Researcher: The site on the TrfB transcriptional repressor protein domain-containing protein mixes hydrophobic and charged side chains, mostly on helices. How does an antibody Fv cover the oily parts without burying unpaired charges?

The target is: MTAAEFEAVRPLLNISDDRIKAARLALVDGQTLAAVGYQFGWSRQAVGDAVNVVWKKLEDYHEAQRVTANAGALLPPGWEQVTLIAPSHLIAKFRSEIAQASPPPMQGKPRTRKTKEK

The starting design is: VH: EVQLVESGGGLVQPGGSLRLSCAASGFYLVVSEVNWVRQAPGKGLEWVGEIRTVWDNSTTHYAESVKGRFTISRDDSKNSLYLQMNSLKTEDTAVYYCARDNAYGDDDDDDDDGKQPWGQGTTVTVSS VL: DIVMTQTPLSLSVTPGQPASISCKSSQSVVDEYGYINLNWVLQKPGQSPQRLIYEGSNRASGVPDRFSGSGSGTDFTLKISRVEAEDVGVYYCMQSETLRTFGQGTKLEIK

The predicted pose of the binder on its target:
């Protein structure tokens, strides 16, 4: 587990600071459960329990990332989602052009119904 | 609700191969020390091998009686442990258990009431 | 390898009487942090093994307080203060200091 991954999940943890510290010593610093337990005066089980709680939150975090990435994969053919940093007038122009385009096709197929009017 | 469930046992001829599976729930194998233990008919328990945590490089160790023939692996995405058994001998006939190292008593985990760290076992019979 | 030697290998006890099982290791099972890597496991007839004692003297959850583990270094004892009919089975000690090694087991029967 990388330090970056640990810090990403740390705000999501609802456990004591000491349990977070113990889990970090194992998962990030690679200390054995016995070595961590000795430092905190805990059983190896107590350290292992803290590790498992953090690991579950990491798995939840990875699942959330996968769901977000898959939202892009649900887009109709020819569509993409992007995040841009650009001058505000270009963003407004781009939004106006998108708003005038046909809405995204349903379930991977565009609407083909012709409107007969003027 | 810590649980371990073994599967994949069966009848195989000497020299054959078989792969056992162990599915874990209620905890993560990747951050646990997990073992295979076997029991021949009418005999005592015999340690087969282990796999260590991911930060200990998931290193594996084996009893001398199976070294070179058995391979332990873990699939983190399925939270499953495997024992690949090759060049099987009649003395490998046994019930095979997967077990988490040293069962832990209750701590602050309300869903983990000190459940048994042993699975129910799966039977391997090596016979002509 | 650490060899684990249990005595006795068979034990027949009148209900309500105490029982004691000895386990000796060929070398210390205490690690550099002072953890006692000695466990007791019970296998009741027709069942999977279940843990009784971990780290030398700690009872696993759900284990009655009539079970107690003691000892240090190389000499360990499991005691049952009052044997009950449900205690029948085979008791194993197991070290986890260097890999894993089981004792031969002690079969407990009721007279």
């Amino acid at each position: 587990m990388t330090a970056a991954e640990f810090e990403a999940v740390r705000p999501l943890l609802n456990i004591s600071d000491d349990r977070i510290k113990a889990a970090r010593l194992a998962l990030v610093d690679g200390q054995t459960l016995a070595a961590v337990g000795y430092q905190f005066g805990w059983s190896r089980q107590a350290v292992g329990d803290a590790v498992n709680v953090v690991w579950k939150k990491l798995e939840d975090y990875h699942e959330a990332q996968r769901v977000t990435a898959n939202a892009g994969a649900l887009l109709p053919p020819g569509w993409e989602q992007v995040t841009l940093i650009a001058p505000s007038h270009l963003i407004a122009k781009f939004r106006s052009e998108i708003a005038q385009a046909s809405p995204p096709p349903m379930q991977g197929k565009p609407r083909t119904r012709k409107t007969k009017e003027k | 609700e810590v649980q371990l469930v073994e599967s994949g046992g069966g009848l195989v001829q000497p020299g054959g191969s078989l792969r056992l599976s162990c599915a874990a729930s209620g905890f993560y194998l990747v951050v646990s020390e997990v073992n295979w233990v076997r029991q021949a008919p009418g005999k005592g328990l015999e340690w087969v091998g282990e796999i260590r945590t991911v930060w200990d490089n998931s290193t594996t160790h084996y009893a001398e009686s199976v070294k070179g023939r058995f391979t332990i692996s873990r699939d983190d995405s399925k939270n499953s442990l495997y024992l690949q058994m090759n060049s099987l001998k009649t003395e490998d006939t046994a019930v095979y258990y997967c077990a988490r190292d040293n069962a832990y008593g209750d701590d602050d985990d309300d869903d983990d009431d000190g459940k048994q760290p042993w699975g129910q076992g799966t039977t391997v019979t090596v016979s002509s | 390898d650490i060899v684990m030697t249990q005595t006795p290998l068979s034990l027949s006890v009148t209900p309500g009487q105490p029982a004691s099982i000895s386990c000796k290791s060929s070398q210390s099972v205490v690690d550099e942090y002072g953890y006692i890597n000695l466990n007791w496991v019970l296998q009741k007839p027709g069942q999977s093994p279940q843990r009784l004692i971990y780290e030398g003297s700690n009872r696993a959850s759900g284990v009655p307080d009539r079970f107690s583990g003691s000892g240090s270094g190389t000499d360990f004892t499991l005691k049952i203060s009052r044997v009950e009919a449900e205690d029948v089975g085979v008791y194993y000690c197991m070290q986890s200091e260097t890999l894993r090694t089981f004792g031969q087991g002690t079969k407990l029967e009721i007279k």

Modeller: Every structure and change in binding here comes from prediction, with nothing measured. Residues are numbered sequentially along each chain.

Researcher: What does VH V31I do in CDR-H1?

Modeller: Computed binding goes up, and the substitution is kept. Isoleucine retains valine's contacts with target V51 and W55 and adds N52, so the extra carbon probably fills space along that helix. Elsewhere, VH V54 and Y104 gain contacts, while VH Y28 loses a backbone hydrogen bond to target N52.

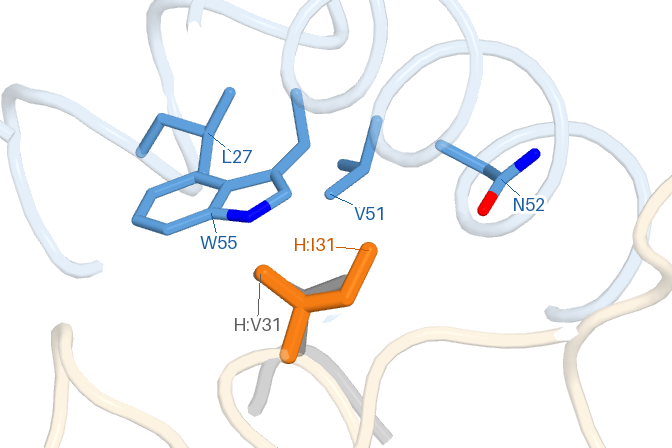
VH V31I, with the old side chain gray, the new one orange, and target L27, V51, N52 and W55 blue. Only one of the repeated predictions is pictured each time, with dashes for its possible hydrogen bonds; the text goes by what most predictions agree on, which may be fewer bonds.

Researcher: And VH W55T/G105H on top of that?

Modeller: Computed binding goes down sharply. VH W55 in CDR-H2 normally covers target A26, L27, G30, L33 and V51 and hydrogen-bonds to the Q31 backbone, while the VH G105 backbone bonds to target N52. The variant cannot be placed reliably. Threonine may be too small, or histidine may disturb CDR-H3, but this round cannot separate them.

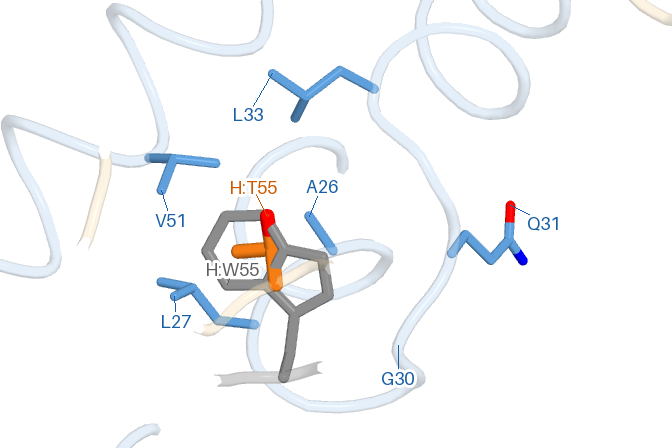
VH W55T laid onto the earlier pose, near target A26, L27, L33 and V51.

Researcher: What about VL Y33A in CDR-L1?

Modeller: It takes computed binding down. Tyrosine lies against target A34, A35 and Y38, whereas alanine meets G41 and W42 in a shifted pose. VH E33 gains a salt bridge to target R44, but CDR-H1 loses some contacts while gaining others. The ring probably helps set the binder's orientation.

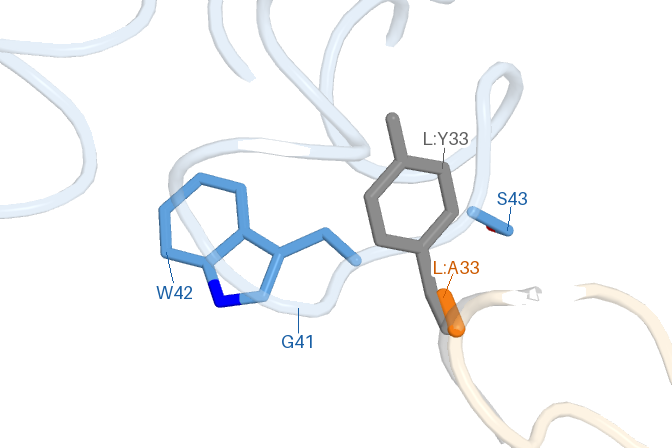
VL Y33A, with the old binder laid onto the new pose, near target G41, W42 and S43.

Researcher: How does VH W55H fare?

Modeller: Computed binding goes down. Of tryptophan's target partners, histidine keeps only A26, and the hydrogen bond to Q31 disappears. A smaller, more polar ring seems unable to span this hydrophobic patch.

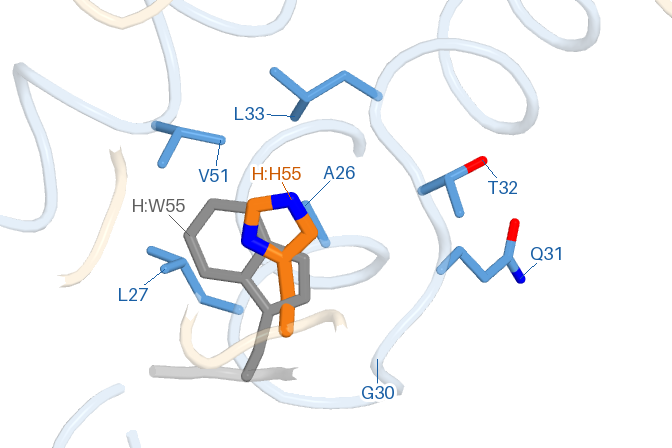
VH W55H beside target A26, L27, Q31, L33 and V51.

Researcher: And VH V30F?

Modeller: Down goes computed binding, by a wide margin. This CDR-H1 valine rests on target W55. Phenylalanine may be too bulky there, though without a dependable pose that remains a guess.

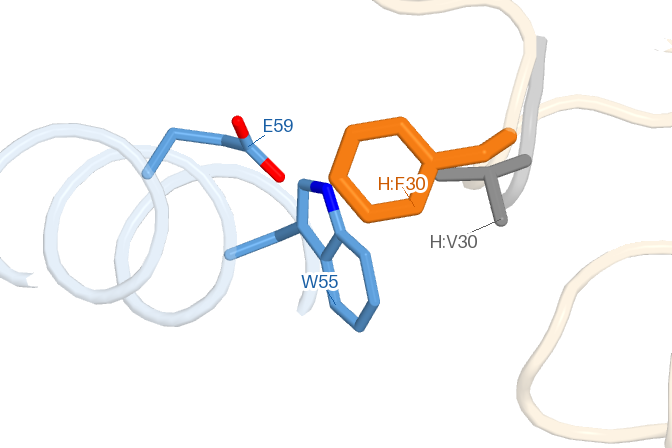
VH V30F laid onto the earlier pose, near target W55 and E59.

Researcher: What happens with VH Y28G/VL E55Q?

Modeller: Computed binding goes down steeply, and the pose is uncertain. Glycine removes a ring that lies across target W55, K56 and E59, while glutamine neutralizes the CDR-L2 charge paired with target R44. Either loss could be responsible. The best design so far still carries only VH V31I.

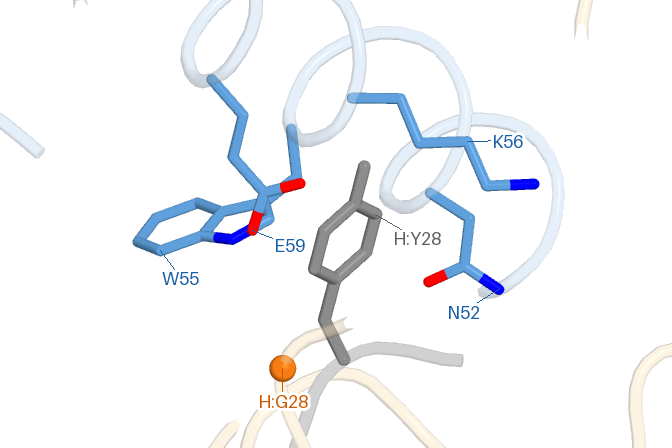
VH Y28G beside target N52, W55, K56 and E59.

Researcher: And VH D107G/VL Y35F?

Modeller: Computed binding goes up, and both carry forward. The CDR-H3 aspartate has no consistent partner, whereas glycine's backbone hydrogen-bonds to target D49, perhaps helped by removing a like charge. In CDR-L1, phenylalanine stays against target A34 and R44 but gives up tyrosine's hydrogen bond to the W42 backbone. Neither substitution can be credited alone.

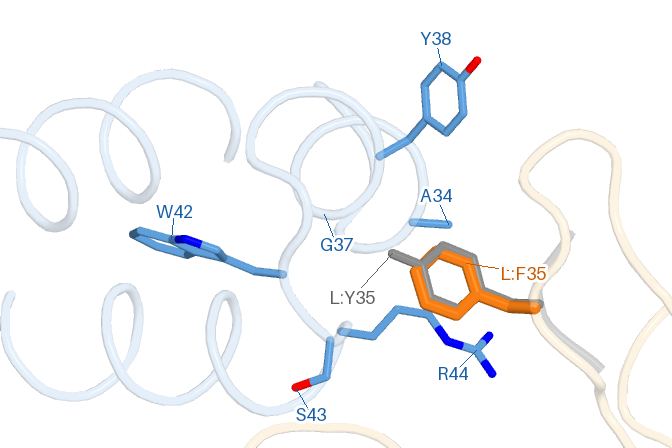
VL Y35F beside target A34, Y38, W42 and R44.

Researcher: What does VL E55R do?

Modeller: It sends computed binding far down, leaving no trustworthy pose. Glutamate sits against target R44 and forms a salt bridge with it. Arginine would put two positive charges together, presumably turning attraction into repulsion.

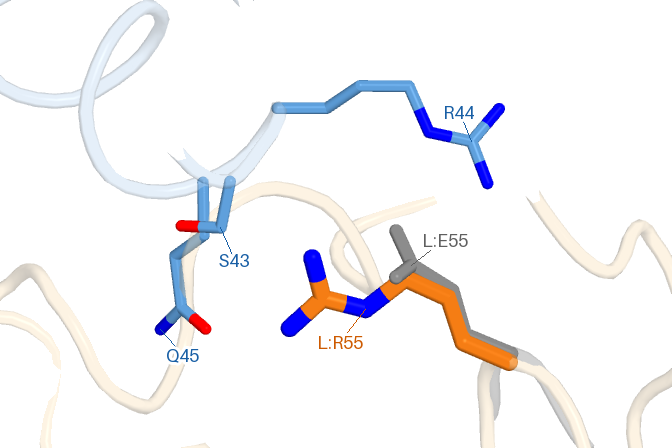
VL E55R laid onto the earlier pose, near target S43, R44 and Q45.

Researcher: How about VH W55G?

Modeller: Computed binding goes down heavily, and the binder finds no convincing placement. Glycine offers no side chain to cover target A26, L27, L33 and V51. Together with the histidine and threonine variants, this suggests that the patch needs a broad ring.

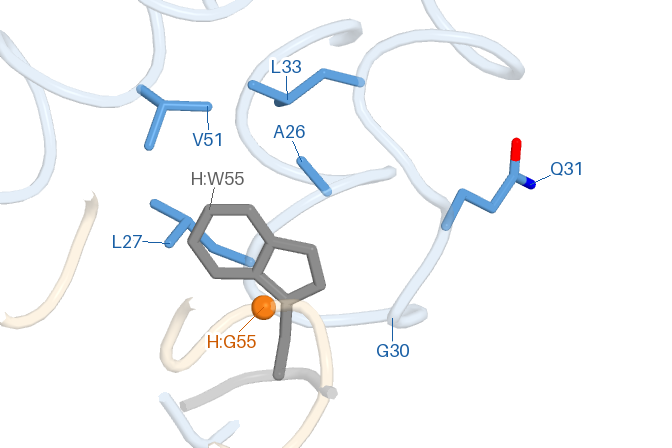
VH W55G beside target A26, L27, L33 and V51.

Researcher: And VL F35L?

Modeller: Computed binding goes down a long way. Leucine is still hydrophobic, but lacks the flat face that phenylalanine presents to target A34 and R44. Aromatic rings often pair well with arginine, a plausible explanation, although the variant's pose is too uncertain to confirm it.

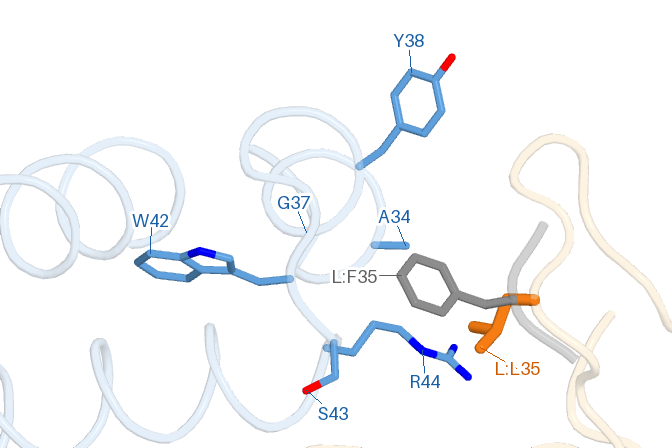
VL F35L laid onto the earlier pose, near target A34, G37, S43 and R44.

Researcher: What comes of VH D56Q in CDR-H2?

Modeller: Computed binding goes up, making this the best design so far. Aspartate makes no lasting contact, and glutamine only grazes target T32. Removing a charge beside VH W55 may help, but the contacts do not explain the gain.

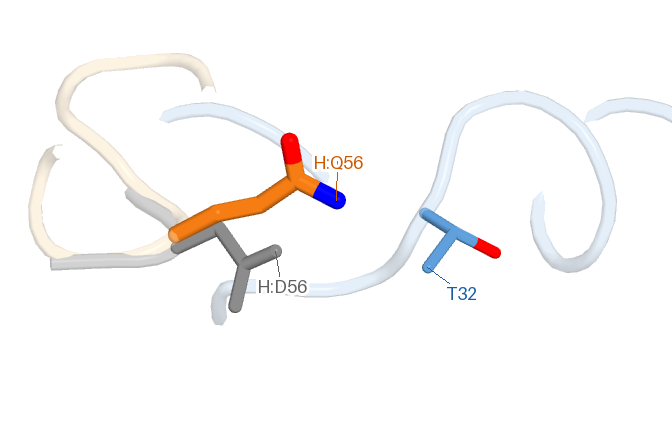
VH D56Q beside target T32.

Researcher: And VH Y104L in CDR-H3?

Modeller: That brings computed binding down. Tyrosine rests on target G48 and N52, while leucine merely brushes Q45 and G48. Glycine leaves a flat spot on the target helix, which a ring probably covers better than a branched side chain.

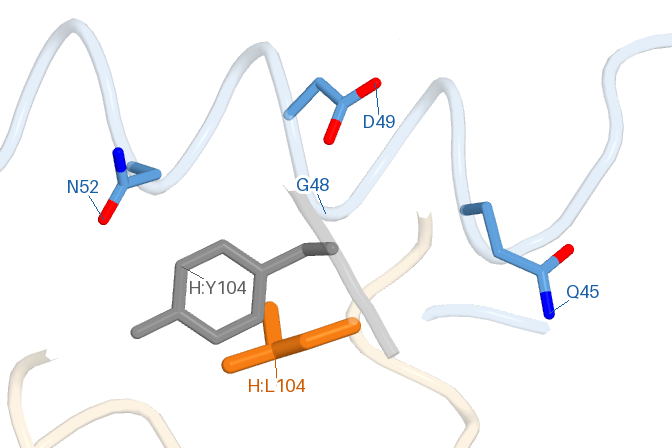
VH Y104L beside target Q45, G48, D49 and N52.

Researcher: What about VH Y28L/VL I36V?

Modeller: Computed binding goes down sharply. Leucine only skims target W55, K56 and E59, where tyrosine sits snugly. VL position 36 touches target R44 lightly either way. VH I31 also loses target V51, and VL E55 loses a hydrogen bond to target Q45. The missing ring could matter, but so could the change in CDR-L1.

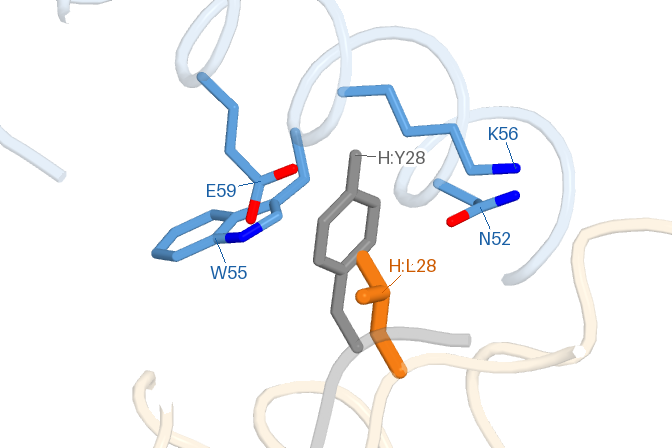
VH Y28L beside target N52, W55, K56 and E59.

Researcher: And VH Q56N/VL N37Q?

Modeller: With this pair, computed binding goes far down. VH position 56 stays peripheral, grazing target G30 as well as T32. In VL, glutamine loses the hydrogen bond from N37 to target R44, and E55 loses its bond to target Q45. The longer amide may upset this polar network, though its effect is not isolated.

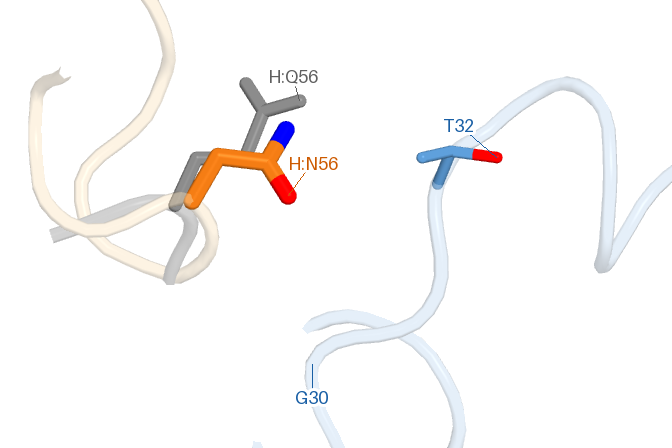
VH Q56N beside target G30 and T32.

Researcher: Which design ranks highest overall?

Modeller: The one with VH V31I/D56Q/D107G and VL Y35F. Its computed binding is far above the start's, and its interface is confidently predicted.

Its sequence is: VH: EVQLVESGGGLVQPGGSLRLSCAASGFYLVISEVNWVRQAPGKGLEWVGEIRTVWQNSTTHYAESVKGRFTISRDDSKNSLYLQMNSLKTEDTAVYYCARDNAYGDGDDDDDDGKQPWGQGTTVTVSS VL: DIVMTQTPLSLSVTPGQPASISCKSSQSVVDEYGFINLNWVLQKPGQSPQRLIYEGSNRASGVPDRFSGSGSGTDFTLKISRVEAEDVGVYYCMQSETLRTFGQGTKLEIK

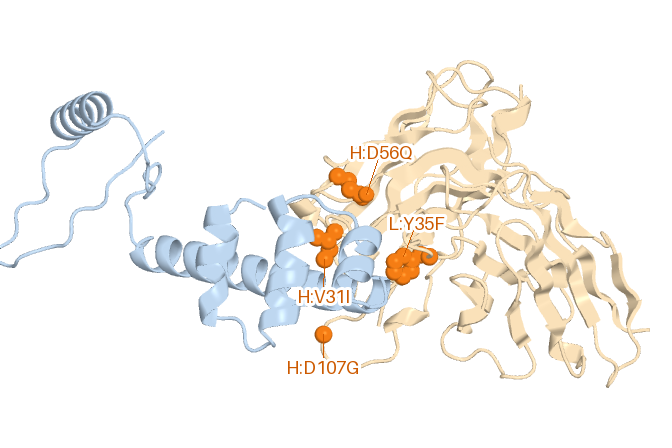
The whole final complex, with the target pale blue, the binder pale orange, and side chains that differ from the start as orange spheres.

Researcher: So what does this target want from a binder?

Modeller: The predictions favor broad aromatic cover: tryptophan at VH 55 over the patch around target L27 and L33, tyrosine at VH 104 over target G48, and tyrosine at VL 33 with phenylalanine at VL 35 around target A34. Against target W55, they favor valine at VH 30, isoleucine at VH 31 and probably tyrosine at VH 28.

Target R44 is best met by glutamate at VL 55, apparently supported by asparagine at VL 37. Neutral glutamine is preferred to aspartate at VH 56, and glycine may suit VH 107 near target D49. The predictions argue against shrinking the aromatic anchors, putting a bulky ring at VH 30, or facing target R44 with another positive charge.